Student: The target is a bacterial DUF3467 domain-containing protein: MMEKRQERIQARVDDNVAEGTYSNLLNVIFSQAEFILDFGRLVPGKREVKIVSRIITSPMHLKRFVKILEDNIKQYEDKFGSIKDFDKKEDGERIGF

The starting minibinder is: GKKPYVLEFFYENPESRIKLILAIDIPEDMTDEEYEKEKERAEKLFKEVVELLNSLPPLEDDEYQSIIQGADSFDEAEQILEILIDKLKNQ

The two are predicted to dock like this:
């Protein structure tokens, strides 16, 4: 499933939102009251890192979001195989400072 | 050694409450020799970022910042690191 067009429960998605935006950066800032999730990317050809979307949510909602994401990654890996990452010695190398 | 699929540099400082992860996708067609050379270059840049981050005053009490940045290549990773170095020097 590449898009939500086949879901049984639908929410409205405006056309400009439906295009989506690529992100490979997540900056998380939090305080007692809230989490701020800034999604960003390197802008091709400009040597600039840009925040493309800011989501503000509560700690309770974020905790639930994380759980859903973890469940979906597990389902993905069950169907398609392990995602290569640095936690597995054969797949990745990790250097700390 | 054998090159990985992903290289991660990470920084974590409990005093500053800042965490930074840079995860670099390693192309399948890169040789082990190219990988080690590129890794050494990227590591030098990341160490410079670490030194700059360690020189910053801590975040305000009860604030935390964590950044996970992906890069599709060493070239992207180095651009990201150079941008970050410039930002940190100009604070």
């Amino acid at each position: 499933m590449m898009e939500k067009r086949q879901e049984r429960i639908q929410a409205r998605v405006d056309d400009n939102v439906a295009e989506g935006t690529y992100s490979n950066l997540l900056n998380v800032i939090f305080s007692q009251a809230e989490f701020i999730l800034d999604f960003g990317r390197l802008v091709p050809g400009k040597r600039e890192v840009k925040i493309v979307s800011r989501i503000i949510t509560s700690p309770m909602h974020l905790k639930r979001f994380v759980k859903i994401l973890e469940d979906n990654i597990k389902q993905y890996e069950d169907k398609f195989g392990s995602i290569k990452d640095f936690d597995k010695k054969e797949d990745g190398e990790r250097i700390g400072f | 050694g054998k090159k990985p699929y992903v290289l991660e540099f990470f920084y974590e400082n409990p005093e500053s409450r800042i965490k930074l992860i840079l995860a670099i996708d390693i192309p399948e067609d890169m040789t082990d020799e190219e990988y080690e050379k590129e890794k050494e270059r990227a590591e030098k840049l990341f160490k410079e970022v670490v030194e700059l981050l360690n020189s910053l005053p801590p975040l305000e009490d009860d604030e935390y910042q964590s950044i996970i940045q992906g890069a599709d290549s060493f070239d992207e990773a180095e651009q990201i690191l150079e941008i970050l170095i410039d930002k940190l020097k100009n604070q």

How does it sit?

Tutor: Structures and outcomes here are computed, not measured, with each change judged from a modelled interface. Binder strand 1 pairs with target residues 91–97, and strand 3 with target residues 24–30. Binder helix 1 covers target I95 and F97, while helix 2 meets target L42, R47 and E48.

Student: Is the binder mutant V6N, I67N predicted to bind better, worse or the same as the start?

Tutor: About the same, so the start remains the running best. N6 keeps its backbone hydrogen bonds and touches target F86, while N67 adds a hydrogen bond to target N27, without evident benefit.

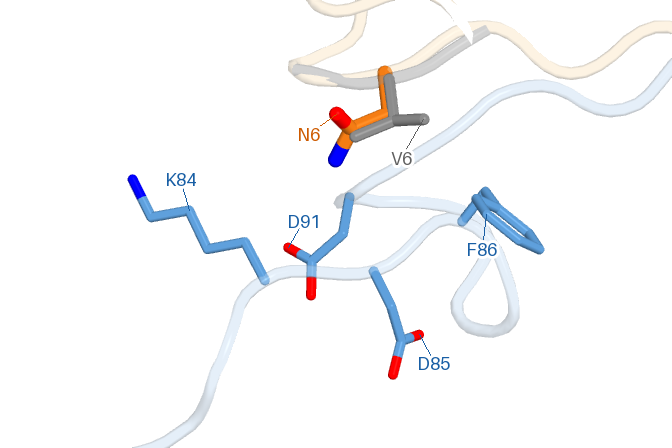
V6N beside target K84, D85, F86 and D91, with the old side chain gray, the new orange and target residues blue. Each close-up shows one of several predicted models, with close polar atoms joined by dashes; a bond that most other predictions lack is treated as absent in the text.

Student: What's the predicted effect of E63I with I68F on binding?

Tutor: Positive, so both carry forward. Position 63 still only grazes the target, and F68 keeps the backbone bond to target L26. Elsewhere, binder V6 gains contact with target F86, and binder Q65 with target I29. Packing may improve indirectly, but neither replacement can be credited alone.

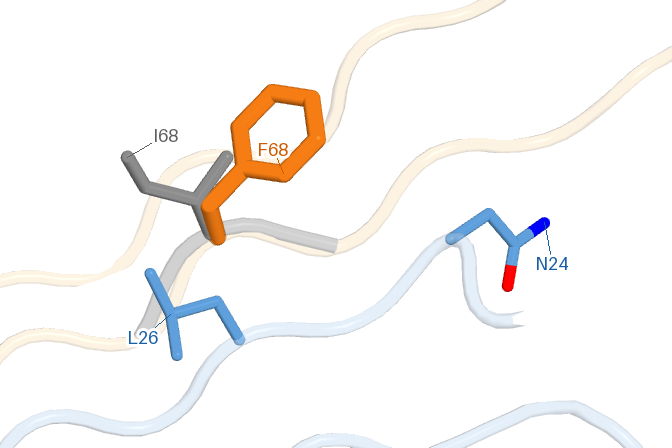
I68F with target N24 and L26.

Student: Should Y64E with F68S retain, exceed or fall short of the running best's binding?

Tutor: It is predicted to fall short. Backbone bonds to target F30 and L26 persist, and E64 still touches that phenylalanine. The contacts don't explain the drop, though both new residues generally favor strands less than the aromatics do.

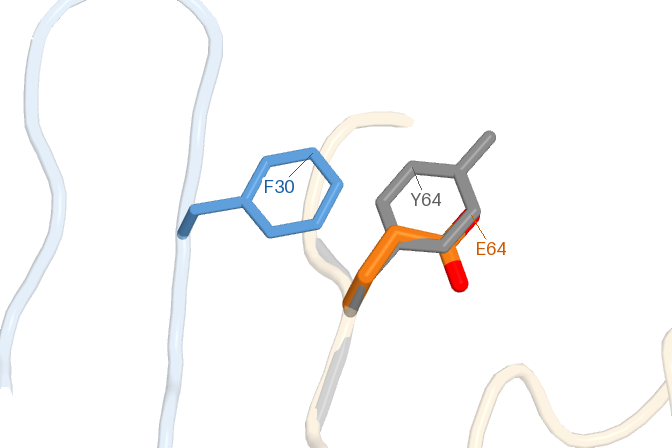
Y64E beside target F30.

Student: Is predicted binding better, worse or the same with D62G and I67L?

Tutor: Better, making this the running best. L67 keeps contact with target N27 and also reaches target L25, a plausible hydrophobic gain. G62, like the aspartate, only skims the target, although its flexibility could contribute.

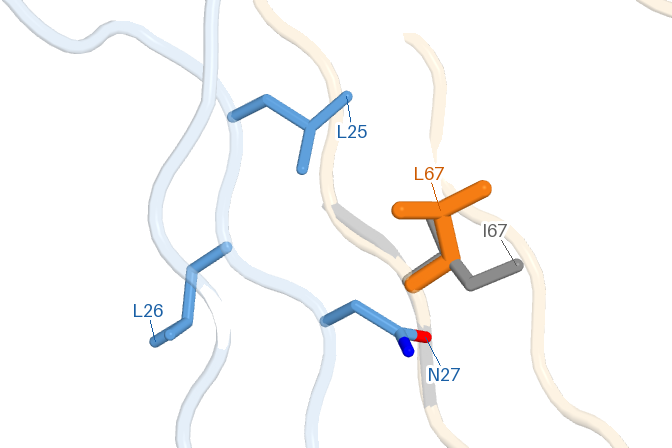
I67L with target L25, L26 and N27.

Student: What effect on binding is expected from K47M with Y64L?

Tutor: Strongly negative. Previously, binder K47 lay against target F97, and binder Y64 against target F30. The mutant cannot be placed reliably, so there are no new contacts to explain the loss.

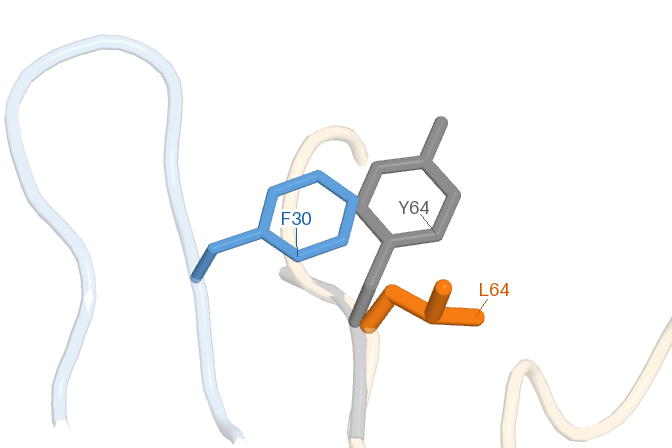
Y64L with target F30.

Student: Does E43L with K47G retain, exceed or fall short of the running best's modelled binding?

Tutor: It roughly retains it, and neither is kept. Both original residues touch target F97; L43 still does, while G47 loses steady contact. The lysine seems dispensable, at least alongside L43.

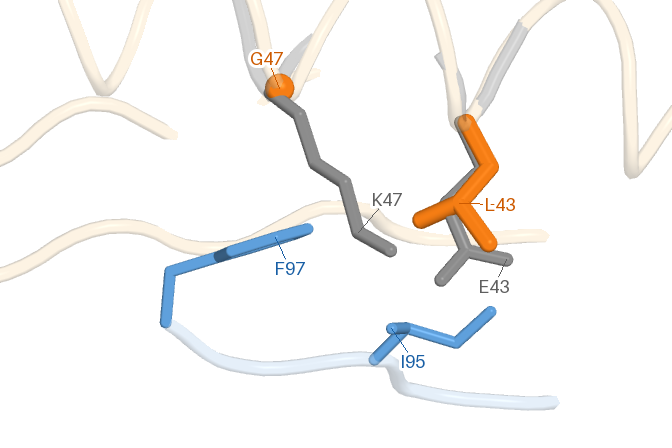
E43L and K47G with target I95 and F97.

Student: Is F9W with F68V predicted to bind better, worse or the same?

Tutor: Far worse. In the running best, F9 rests on target I95 and F97, and F68 pairs with target L26. The mutant has no dependable placement. Tryptophan might crowd the interface, or valine might leave a gap.

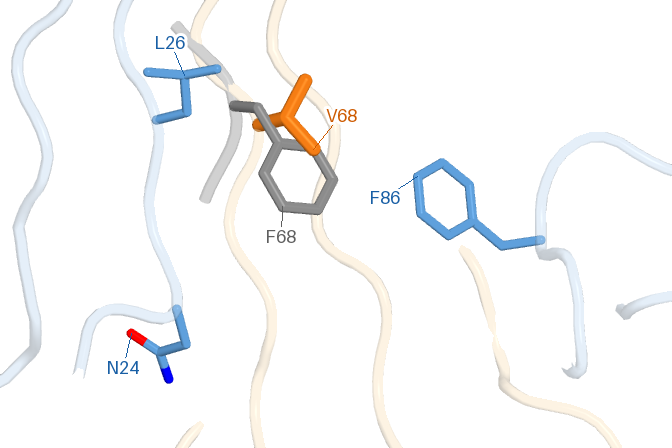
F68V with target N24, L26 and F86.

Student: What's the computed effect of Y5K with F10Y?

Tutor: Neutral, so neither stays. K5 preserves contacts with target K84 and D91, and Y10 with target R94, I95 and G96. Elsewhere, a salt bridge to target R47 appears and a backbone bond to target F97 disappears.

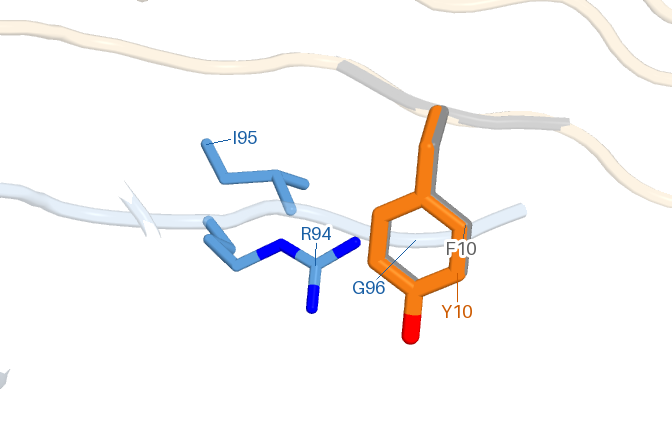
F10Y beside target R94, I95 and G96.

Student: Does E43F with L67P match, exceed or fall short of the running best?

Tutor: Its predicted binding falls short. F43 adds target I95 to its contacts, but P67 loses target L25. Proline also lacks a backbone NH and suits strands poorly, making it the likelier culprit.

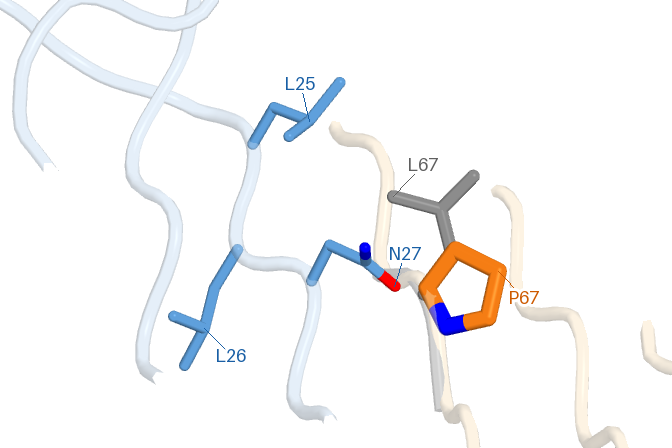
L67P with target L25, L26 and N27.

Student: And Y5K with V6L: better, worse or the same?

Tutor: About the same in predicted binding, so the running best stands. K5 forms a salt bridge with target D91, and L6 extends from target F86 to K84 and D85. Binder E12 loses its backbone bond to target F97, possibly offsetting those gains.

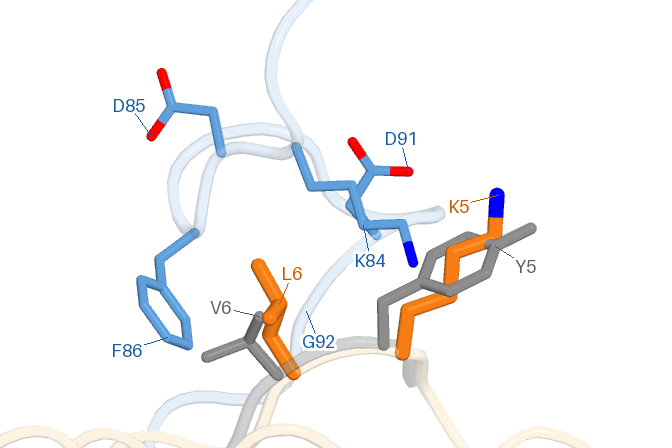
V6L and Y5K with target K84, D85, F86, D91 and G92.

Student: What's the expected effect of F68I with E76R?

Tutor: Negative. I68 adds packing to its backbone bond with target L26, and R76 touches target L42 as the glutamate does. These contacts leave the decline unexplained; losing the ring or reversing the charge could matter.

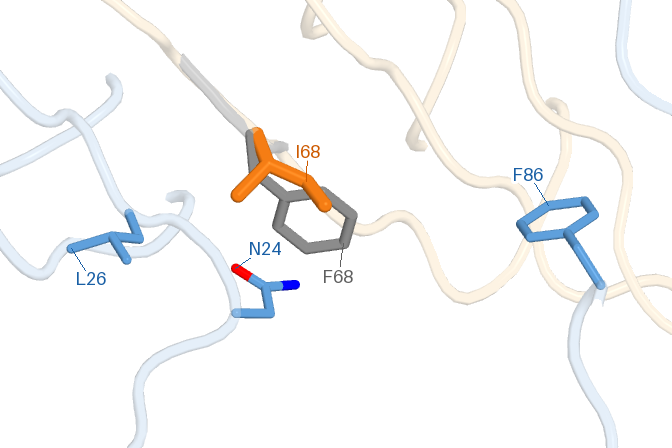
F68I with target N24, L26 and F86.

Student: Does Q69V with A71V retain, exceed or fall short of the running best's predicted binding?

Tutor: It exceeds it, and both are kept. V69 gives up a hydrogen bond to target N24 but stays against target L25, while position 71 remains peripheral. Binder Q79 also gains contact with target L42. Valine favors strands, so the pair may steady strand 3.

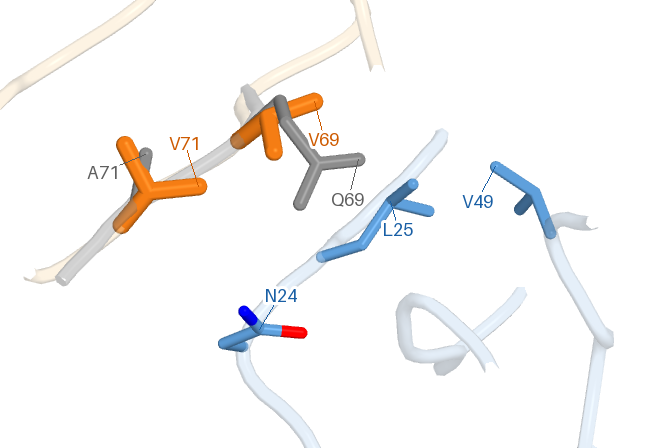
Q69V and A71V with target N24, L25 and V49.

Student: Is modelled binding better, worse or the same for F46W with Y64E?

Tutor: Worse. W46 loses the phenylalanine's contact with target F97 and only brushes target I95, while neighboring contacts shift. E64 keeps the tyrosine's contacts with target F30. The larger ring may fit poorly, but Y64E also appears in an earlier losing mutant.

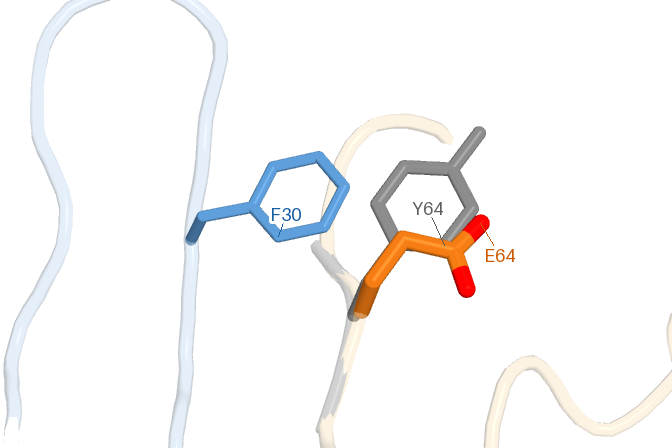
Y64E next to target F30.

Student: What effect is predicted for P4T with F10L?

Tutor: Neutral, and neither carries forward. T4 holds target G92 but loses target E93. L10 keeps its backbone bonds, with packing reduced to target R94, so a ring seems optional here.

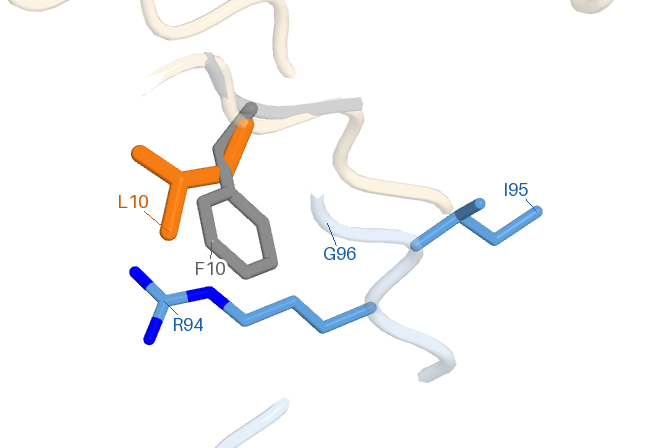
F10L with target R94, I95 and G96.

Student: Does V6R with G62P match, exceed or fall short of the running best?

Tutor: It falls short in computed binding. R6 keeps the backbone bonds and touches target F86, while position 62 remains marginal. The contacts offer no clear cause, though proline might restrict a loop shape that glycine permits.

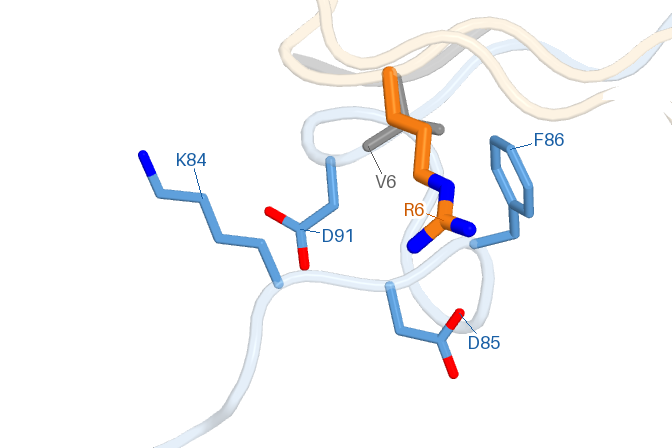
V6R with target K84, D85, F86 and D91.

Student: Is F10N with S66Q expected to bind better, worse or the same?

Tutor: Worse. Both positions keep their backbone bonds, but N10 loses the packing against target R94, I95 and G96. Since tyrosine and leucine are tolerated, position 10 may need nonpolar bulk, although S66Q could share the blame.

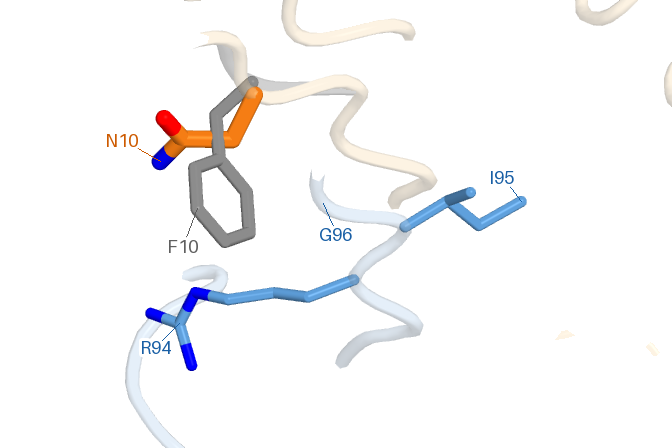
F10N with target R94, I95 and G96.

Student: What's the modelled effect of V50Y with V69Y?

Tutor: Negative. Y50 still meets target F97, and Y69 target L25, but binder E43, L67 and I80 lose contact with target F97, L25 and L42, respectively. The bulky rings may displace their neighbors.

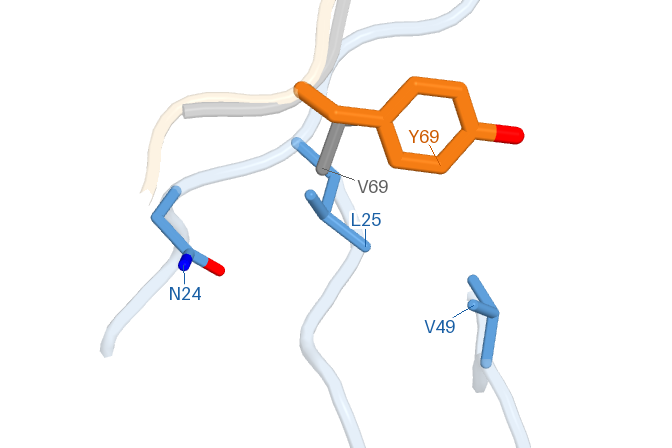
V69Y with target N24, L25 and V49.

Student: Does E8T with E12N retain, exceed or fall short of the running best's predicted binding?

Tutor: It exceeds it, so both stay. T8 loses the salt bridge and packing with target R94, yet both positions keep their backbone bonds, and binder F68 now reaches target F86. Threonine's strand preference or the reduced negative charge may help.

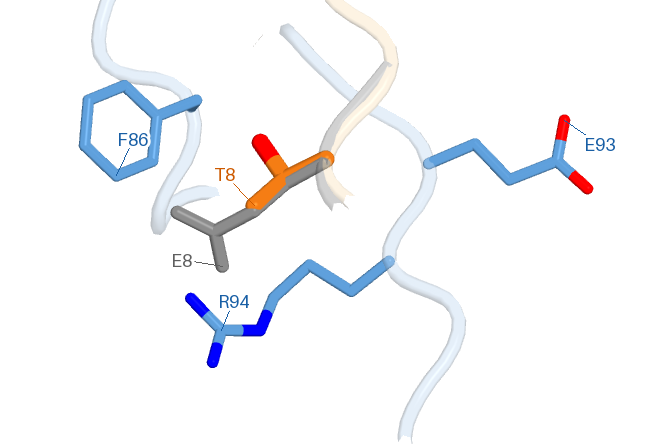
E8T with target F86, E93 and R94.

Student: Which design ranks best overall?

Tutor: The one carrying E8T, E12N, D62G, E63I, I67L, I68F, Q69V and A71V, predicted to bind far better than the start: GKKPYVLTFFYNNPESRIKLILAIDIPEDMTDEEYEKEKERAEKLFKEVVELLNSLPPLEDGIYQSLFVGVDSFDEAEQILEILIDKLKNQ

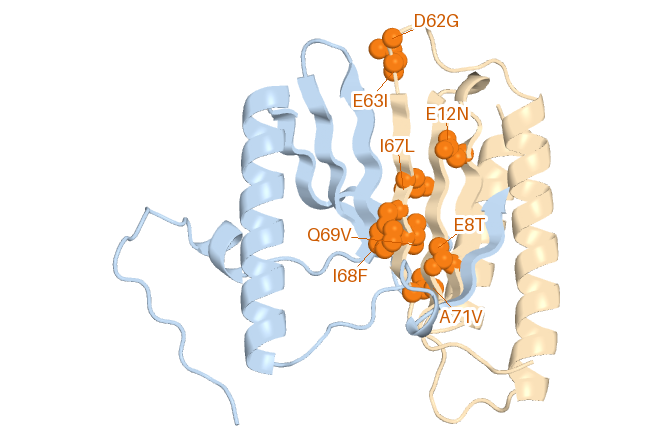
The final complex, with the target pale blue, the binder pale orange and side chains that differ from the start as orange spheres.

Student: What does this target want from a binder?

Tutor: The predictions favor backbone pairing along binder strands 1 and 3, supported by hydrophobic packing. Replacements come in pairs, so individual preferences are inferences. On strand 1, they favor threonine at 8, phenylalanine at 9 against target I95, and an aromatic or leucine at 10 against target R94. Binder F46 and V50 cover target F97.

On strand 3, they favor tyrosine at 64 against target F30, leucine at 67 and valine at 69 against target L25, and phenylalanine at 68 against target F86. Extra hydrogen bonds and salt bridges bring no dependable gain. The predictions argue against proline at binder positions 62 or 67, bulkier residues at 9, 46, 50 or 69, a small polar residue at 10, and giving up the rings at 64 and 68.